The target was a thioredoxin family protein from Lactiplantibacillus plantarum. Its site was a largely helical surface with aromatic and basic side chains, bordered by polar loop residues.

Target sequence: MRQRLSKKTPAVLLFYQLGCRDCRQIAPQVLRSEFKNYFSQTLQIVNINTQKAENRRYLTQFKVTQTPTLIRYDHGQVTRYQGTNLTKIKHLLTEN

Starting antibody Fv: VH: QITLKESGPTLVKPTQTLTLTCTVSGFSLTSNNVHWIRQPPGKALEWLGVIVYDGKKLYNAAFMSRLTITKDNSKNQVVLTMNNMDPVDTATYYCARQLEGSIALAYWGQGTLVTVSS VL: DIQMTQSPSSLSASVGDRVTITCKASQDIDDNLAWYQQKPGKAPKLLIYDASKRATGVPDRFSGSGYGTDFTFTISSLQPEDIATYFCQQYDLGPFTFGQGTKLEIK

Structure prediction before any mutation:
Amino acid sequence: MRQRLSKKTPAVLLFYQLGCRDCRQIAPQVLRSEFKNYFSQTLQIVNINTQKAENRRYLTQFKVTQTPTLIRYDHGQVTRYQGTNLTKIKHLLTEN
Amino acid sequence: QITLKESGPTLVKPTQTLTLTCTVSGFSLTSNNVHWIRQPPGKALEWLGVIVYDGKKLYNAAFMSRLTITKDNSKNQVVLTMNNMDPVDTATYYCARQLEGSIALAYWGQGTLVTVSS
Amino acid sequence: DIQMTQSPSSLSASVGDRVTITCKASQDIDDNLAWYQQKPGKAPKLLIYDASKRATGVPDRFSGSGYGTDFTFTISSLQPEDIATYFCQQYDLGPFTFGQGTKLEIK
């Protein structure tokens, strides 16, 4: 299923790569959030595979050097986190 | 002005197929999810499934083999079909819509009692 | 499936009393929990969603709290019209299971 970024709905860009242990560590929480957000329509989560050539421009644009990296856009506010702390990740993936 | 109303037969014989229609008003089925829930007399509510705004479905695994949920967006109708009815399926059946921004069920139909007996 | 254990199954209280009902989830559901009121012969009515948020038009004597597995629903000052069965529902993971309910009566 392809997601489209909405200007009114908050969005999180999730930069990940296959074979990343830290990415696998947070995956269950991301999947829970994707499930909830699919039904509630409160947040858009865009998964960006940093190993894909077509995505390299986003690594430069958003200055992503490590995975996982999450960037939240919420009504003009931008919050960024790189790491695996589940409390911080849950907060970024929450529609508040 | 959001309403849901369940309609269909109130008596079904064992082995027959139940078909219930949820008629909705005040919202679009192309932008909202509708759930089906049932409540056997004196027992807990049982979640049956949901049809999502995009037409995809999620069913309770306990009913998946005999449960189908469909919809007609232009007629404002969501249809529950349950095959091979048994007396244990006697219950009040509800359709419900989510609260905007939550999966919590803010809008419920009045419910319809379906009795399954010989 | 996630099991929701609700306590107590019934209770009696006087008008003006503080009433507390609990739900315990069999696994961590974050704040993905709602509380409903159901009067005899009527459809359920949503009171609390996302564990602690009141639905529109719900009086402020109704409140909810909790996160993870342990959840509490409170009526701060019981009114005669609060006679009903109350139940919780989790929506963290399908099927979106309900507690068995708590029947509340007034002495």

All structures and binding outcomes here were computed predictions, and none was measured at the bench. Numbering is sequential along each chain. Binder residues carry VH or VL, and residues without a chain label belong to the target.

In the starting model, VH gathered around Phe35, Tyr38 and Phe39, while VL aspartates faced Arg32, Lys36 and Lys90. Each mutant was built on and compared with the baseline, the best design up to that point.

## Mutant 1: VH 54

With tyrosine in place of VH Asp54, predicted affinity sank below the baseline. The aspartate had hydrogen-bonded to Tyr38 and rested against it. The mutant could not be placed reliably on the target, but a bulky ring may have been unable to reproduce the short carboxylate's bond.

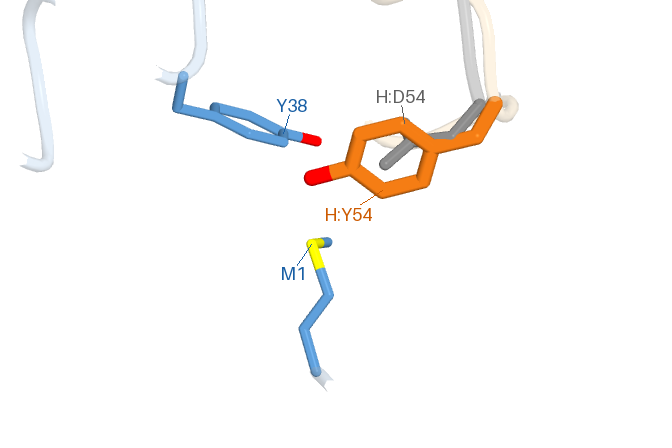
Tyrosine in place of VH Asp54, overlaid on the earlier pose near Met1 and Tyr38, with the old side chain gray, the new one orange and target residues blue. Only one of the repeated predictions is pictured each time, with dashes for its possible hydrogen bonds; the discussion ignores those that don't recur across predictions.

## Mutant 2: VL 92

Once glutamate was introduced in place of VL Asp92, the Fv became a weaker predicted binder. The aspartate had formed a salt bridge with Arg32, and the mutant gave no dependable binding geometry. Since the charge was preserved, the extra methylene may have put the carboxylate out of position.

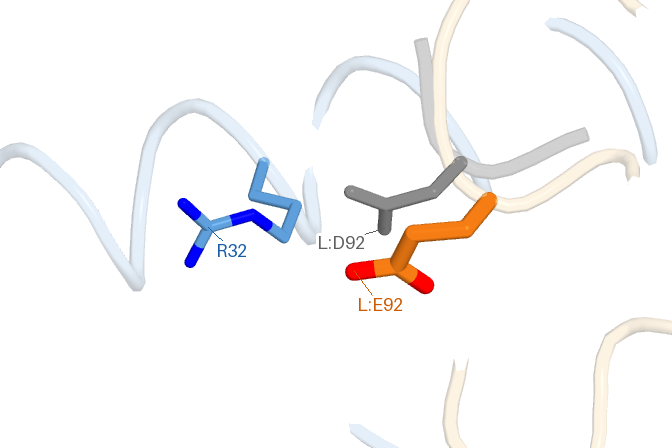
Glutamate in place of VL Asp92, shown with target Arg32.

## Mutant 3: VL 30

The binder was modified with glycine in place of VL Asp30, and its computed affinity fell. The aspartate had made salt bridges to both Arg32 and Lys90. The mutant's placement was uncertain, but glycine has no side chain to offer either partner, which probably accounted for the loss.

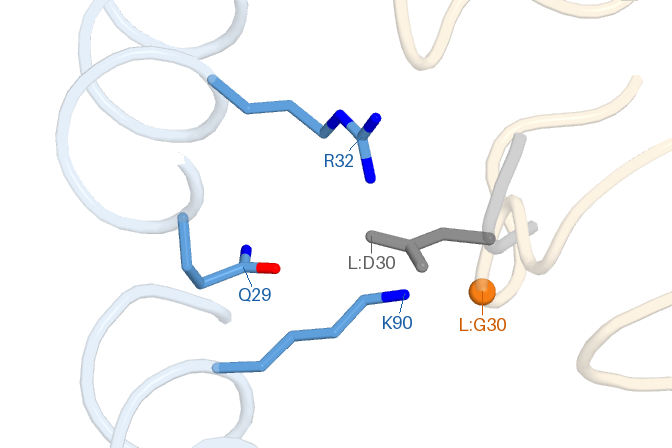
Glycine in place of VL Asp30, shown with target Gln29, Arg32 and Lys90.

## Mutant 4: VL 32

The mutant with tyrosine in place of VL Asn32 dropped below the baseline in modelled affinity. Asparagine had lain against Lys36 and hydrogen-bonded to it. No trustworthy complex emerged for tyrosine, whose ring may have been too large for that close polar contact.

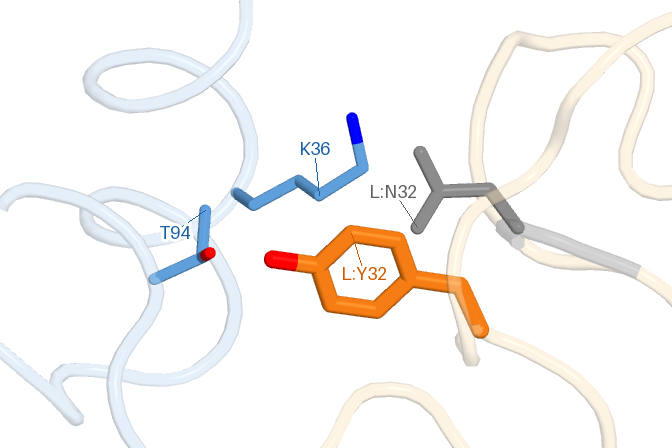
Tyrosine in place of VL Asn32, shown with target Lys36 and Thr94.

## Mutant 5: VL 30

Once tyrosine stood in place of VL Asp30, the Fv was predicted to bind more weakly. Its new contacts could not be assigned with confidence. Like glycine, tyrosine lacked the charge that had paired with Arg32 and Lys90, and a ring with a hydroxyl apparently did not compensate.

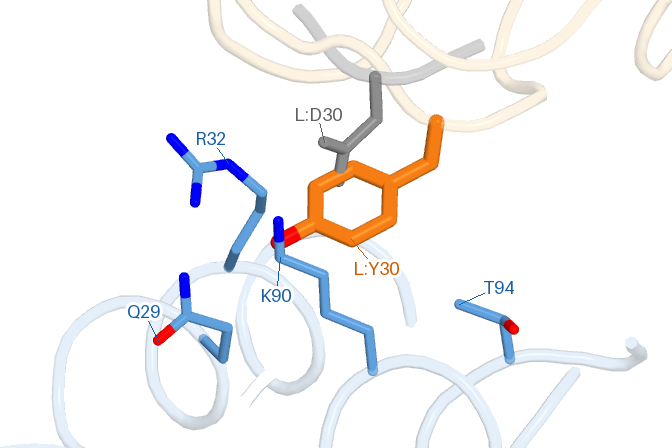
Tyrosine in place of VL Asp30, shown with target Gln29, Arg32, Lys90 and Thr94.

## Mutant 6: VH 56

The mutation put arginine in place of VH Lys56, and expected affinity fell. Lysine had only grazed Tyr38, and the mutant's position on the target was unresolved. With the charge retained and so little contact at stake, the contacts did not explain the result.

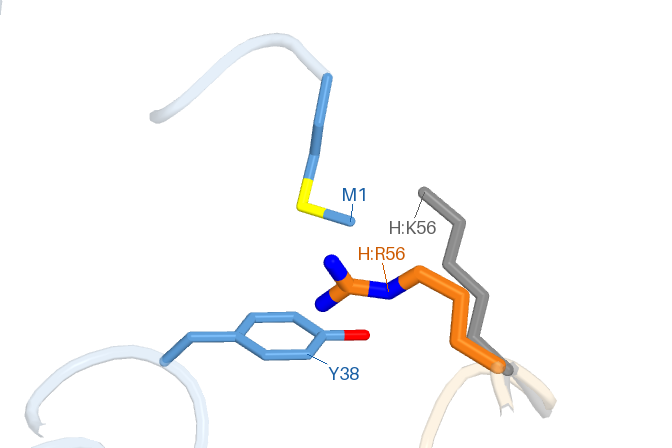
Arginine in place of VH Lys56, overlaid on the earlier pose with target Met1 and Tyr38.

## Mutant 7: VL 30

With tryptophan in place of VL Asp30, computed affinity came out below the baseline. No reliable arrangement replaced the salt bridges to Arg32 and Lys90. Neutral residues both tiny and large had now lost here, pointing to the missing charge more than to size.

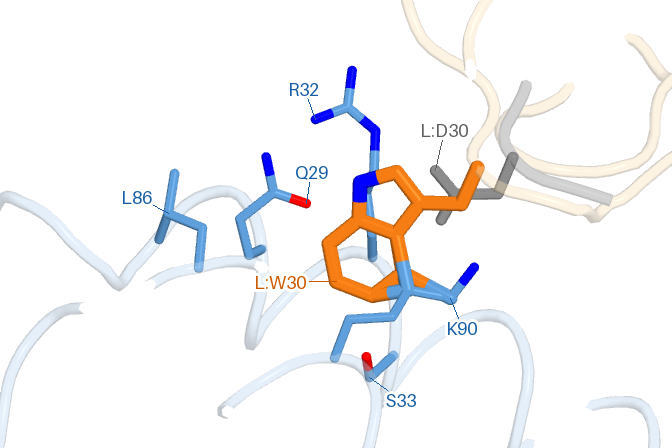
Tryptophan in place of VL Asp30, shown with target Gln29, Arg32, Ser33, Leu86 and Lys90.

## Mutant 8: VH 101

Once asparagine was introduced in place of VH Gly101, modelled binding weakened. Glycine had made only glancing contact with Ser40, Thr42 and Glu95, and the mutant could not be positioned with confidence. The amide may have cost backbone freedom without earning a useful interaction in return.

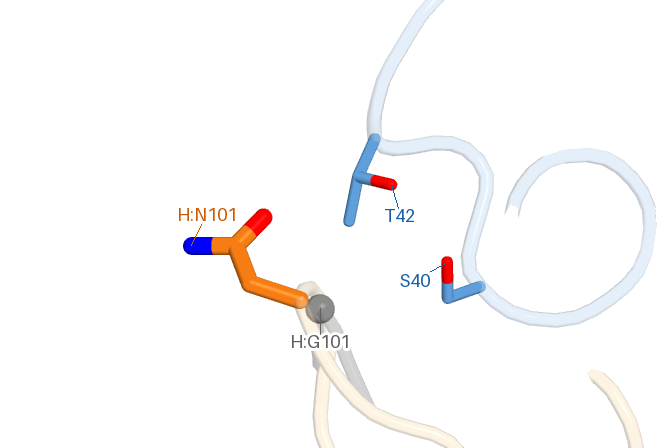
Asparagine in place of VH Gly101, shown with target Ser40 and Thr42.

## Mutant 9: VH 101

The binder received tyrosine in place of VH Gly101, and its predicted affinity declined. The complex was again too uncertain to read. Like asparagine, the neutral ring may have found no favorable partner among Ser40, Thr42 and Glu95. The starting design remained the baseline.

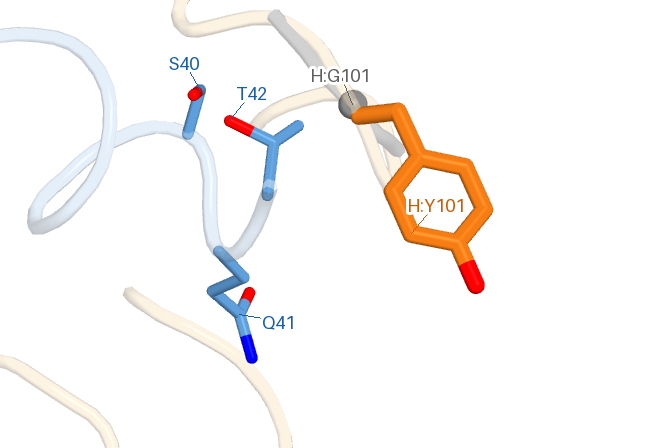
Tyrosine in place of VH Gly101, shown with target Ser40, Gln41 and Thr42.

## Mutant 10: VL 93

The mutant with glutamate in place of VL Leu93 rose above the baseline in predicted affinity. Both side chains merely brushed Phe35, so direct contacts did not explain the gain. A carboxylate may have suited the interface edge better than leucine, or complemented the site's positive charge from a distance. The mutation was carried forward.

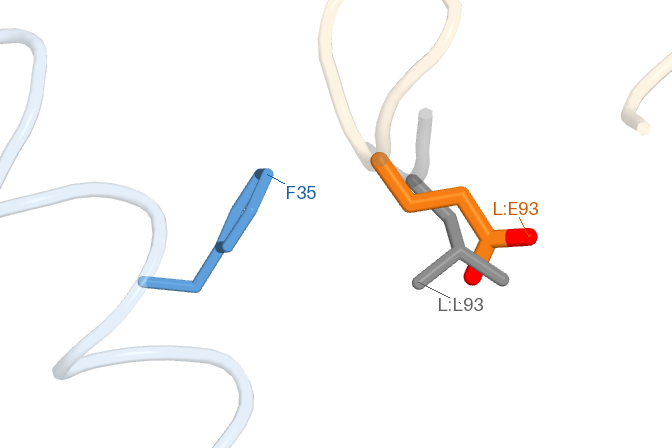
Glutamate in place of VL Leu93, shown with target Phe35.

## Mutant 11: VL 94

Once serine was introduced in place of VL Gly94, the Fv became a tighter predicted binder. Contact with Phe35 stayed marginal, and nearby VL Phe96 lost its packing against Phe39, so the contacts offered no reason for the improvement. Serine, being less flexible than glycine, may have steadied the loop. It joined VL Glu93 in the baseline.

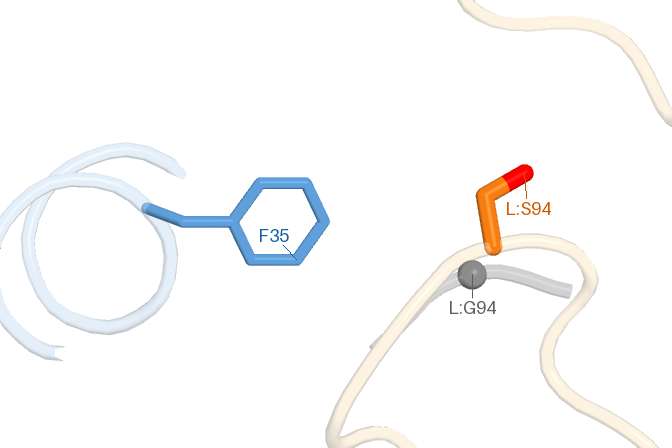
Serine in place of VL Gly94, shown with target Phe35.

## Mutant 12: VH 103

The binder was modified with valine in place of VH Ile103, and its computed affinity fell sharply. Both residues sat against Phe39 and Ser40, so no lost partner explained a drop this large. Valine is one carbon smaller and may have filled the space beside Phe39 less snugly. Isoleucine was retained.

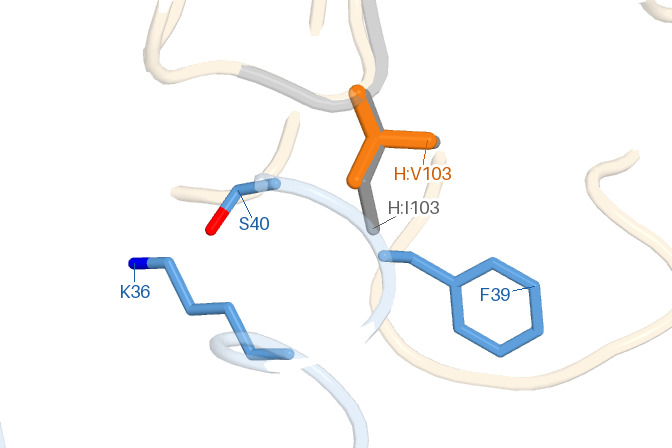
Valine in place of VH Ile103, with the old binder overlaid on the new pose beside target Lys36, Phe39 and Ser40.

## Mutant 13: VL 28

With tryptophan in place of VL Asp28, expected affinity sank below the baseline. In that baseline the aspartate only skimmed Arg32, and tryptophan did the same, leaving the cause unclear. Removing a negative charge near the arginine may have reduced longer-range attraction.

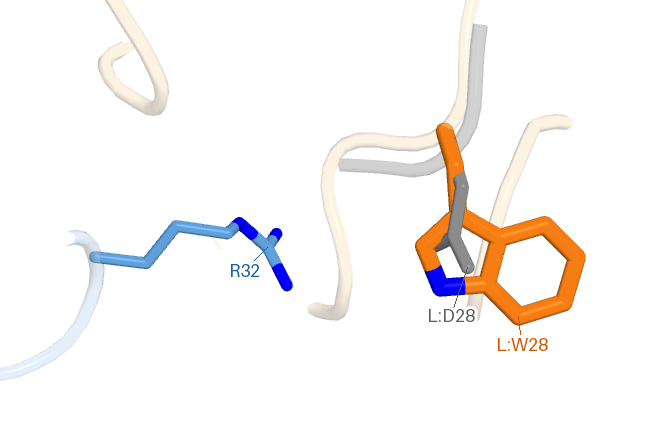
Tryptophan in place of VL Asp28, shown with target Arg32.

## Mutant 14: VH 101

Once lysine stood in place of VH Gly101, the Fv was modelled to bind more tightly. Glycine had scarcely reached Ser40 and Thr42, whereas lysine lay along Thr42 and formed a salt bridge with Glu95. Its flexible chain and positive tip plausibly supplied a pairing that neutral asparagine and tyrosine could not, although those were tried on an earlier baseline. The mutation was kept.

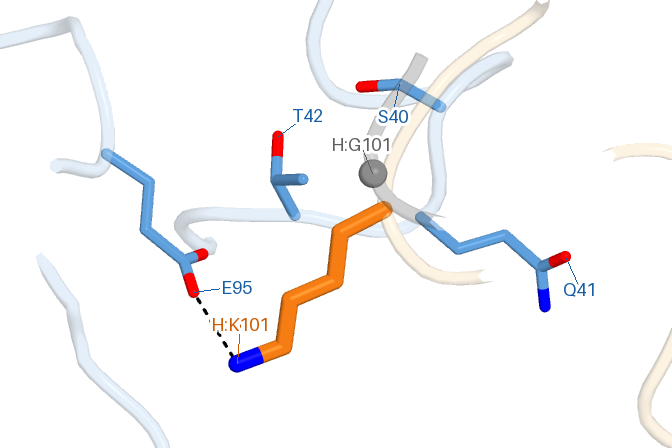
Lysine in place of VH Gly101, shown with target Ser40, Gln41, Thr42 and Glu95.

## Mutant 15: VL 30

The mutation put arginine in place of VL Asp30, and predicted affinity fell. The salt bridges to Arg32 and Lys90 disappeared, and the new side chain pressed against Arg32, bringing two positive charges together. Lost attraction probably hurt, as with the neutral replacements, and repulsion may also have contributed.

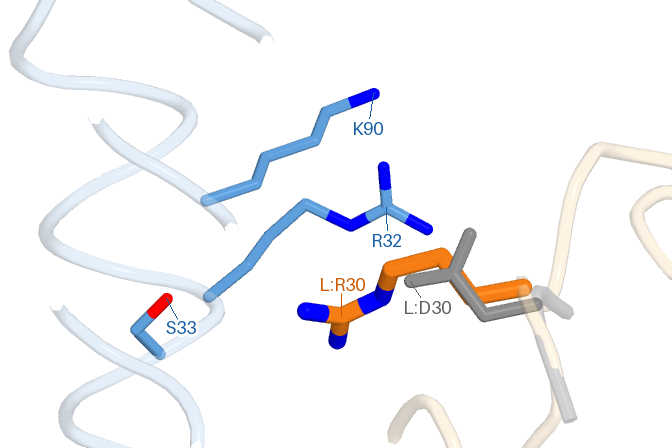
Arginine in place of VL Asp30, shown with target Arg32, Ser33 and Lys90.

## Mutant 16: VH 102

The mutant with aspartate in place of VH Ser102 sank far below the baseline in modelled affinity. Each residue made only faint contact with Ser40. Elsewhere, VL Asp30 gained packing against Arg32 and VL Asp50 gained a salt bridge to Lys36, so the contacts did not account for the large loss. An unpaired carboxylate may have been costly to shield from water, or may have disturbed the loop.

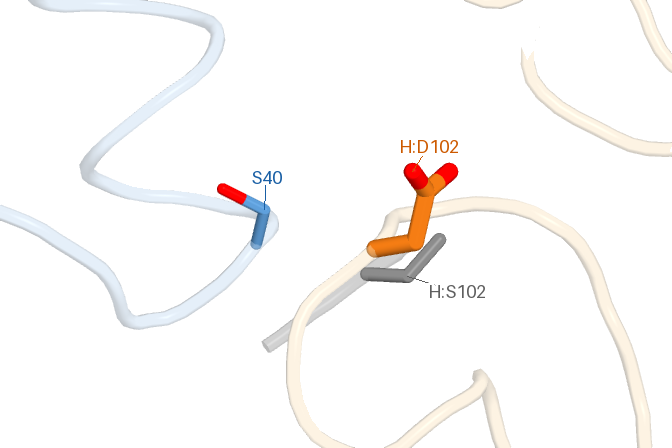
Aspartate in place of VH Ser102, shown with target Ser40.

## Mutant 17: VL 32

Once aspartate was introduced in place of VL Asn32, the Fv became a weaker predicted binder. Packing against Lys36 persisted, and the hydrogen bond became a salt bridge. VL Asp30 and VL Asp92 also gained bridges to Lys36, while VL Asp31 lost its own. Crowding carboxylates around one lysine may have cost more in mutual repulsion than the new pairs returned.

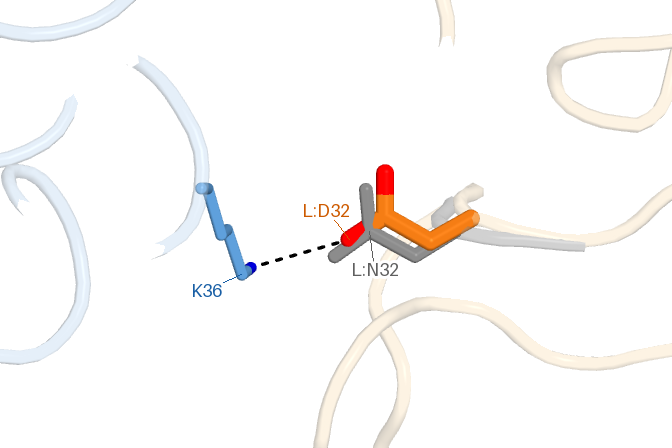
Aspartate in place of VL Asn32, shown with target Lys36.

## The resulting design

The best design of the series carried glutamate in place of VL Leu93, serine in place of VL Gly94 and lysine in place of VH Gly101. Its predicted binding was far better than that of the starting design, and its interface was modelled with moderate confidence.

Final sequence: VH: QITLKESGPTLVKPTQTLTLTCTVSGFSLTSNNVHWIRQPPGKALEWLGVIVYDGKKLYNAAFMSRLTITKDNSKNQVVLTMNNMDPVDTATYYCARQLEKSIALAYWGQGTLVTVSS VL: DIQMTQSPSSLSASVGDRVTITCKASQDIDDNLAWYQQKPGKAPKLLIYDASKRATGVPDRFSGSGYGTDFTFTISSLQPEDIATYFCQQYDESPFTFGQGTKLEIK

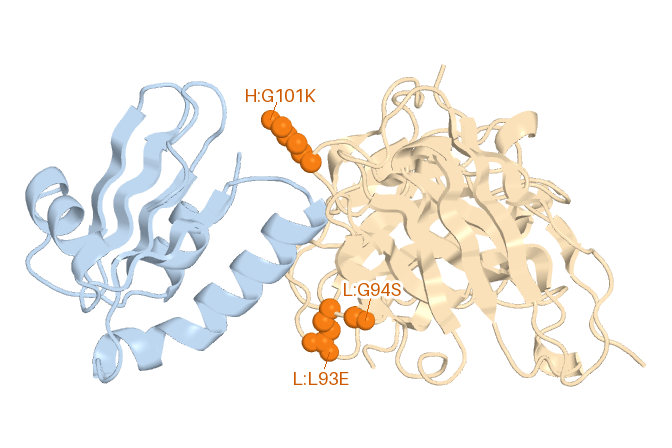
The whole final complex, with the target pale blue, the binder pale orange and side chains that differ from the start as orange spheres.

The predictions favored close hydrophobic packing over the target's aromatic patch. VH Val50, VH Val52, VH Leu58 and VH Ile103 surrounded Phe39, while VL Phe96 met Phe35. Polar groups framed this core: VH Asn33 and VH Gln98 hydrogen-bonded to the Phe39 backbone, VH Asp54 to Tyr38, and the backbone of VH Ser31 to Gln41.

Around the core, the predictions favored complementary charges with suitable reach. These were aspartate at VL 30 for Arg32 and Lys90, at VL 92 for Arg32 and at VL 31 for Lys36, along with lysine at VH 101 for Glu95. Neutral asparagine was preferred at VL 32. Glutamate at VL 93 and serine at VL 94 helped despite making little direct contact.

The changes most strongly disfavored were shortening VH Ile103 and placing aspartate at VH 102. The predictions also argued against removing or reversing the charge at VL 30, lengthening VL Asp92, exchanging VH Lys56 for arginine, replacing small polar contact residues with aromatic rings, and crowding another acid against Lys36.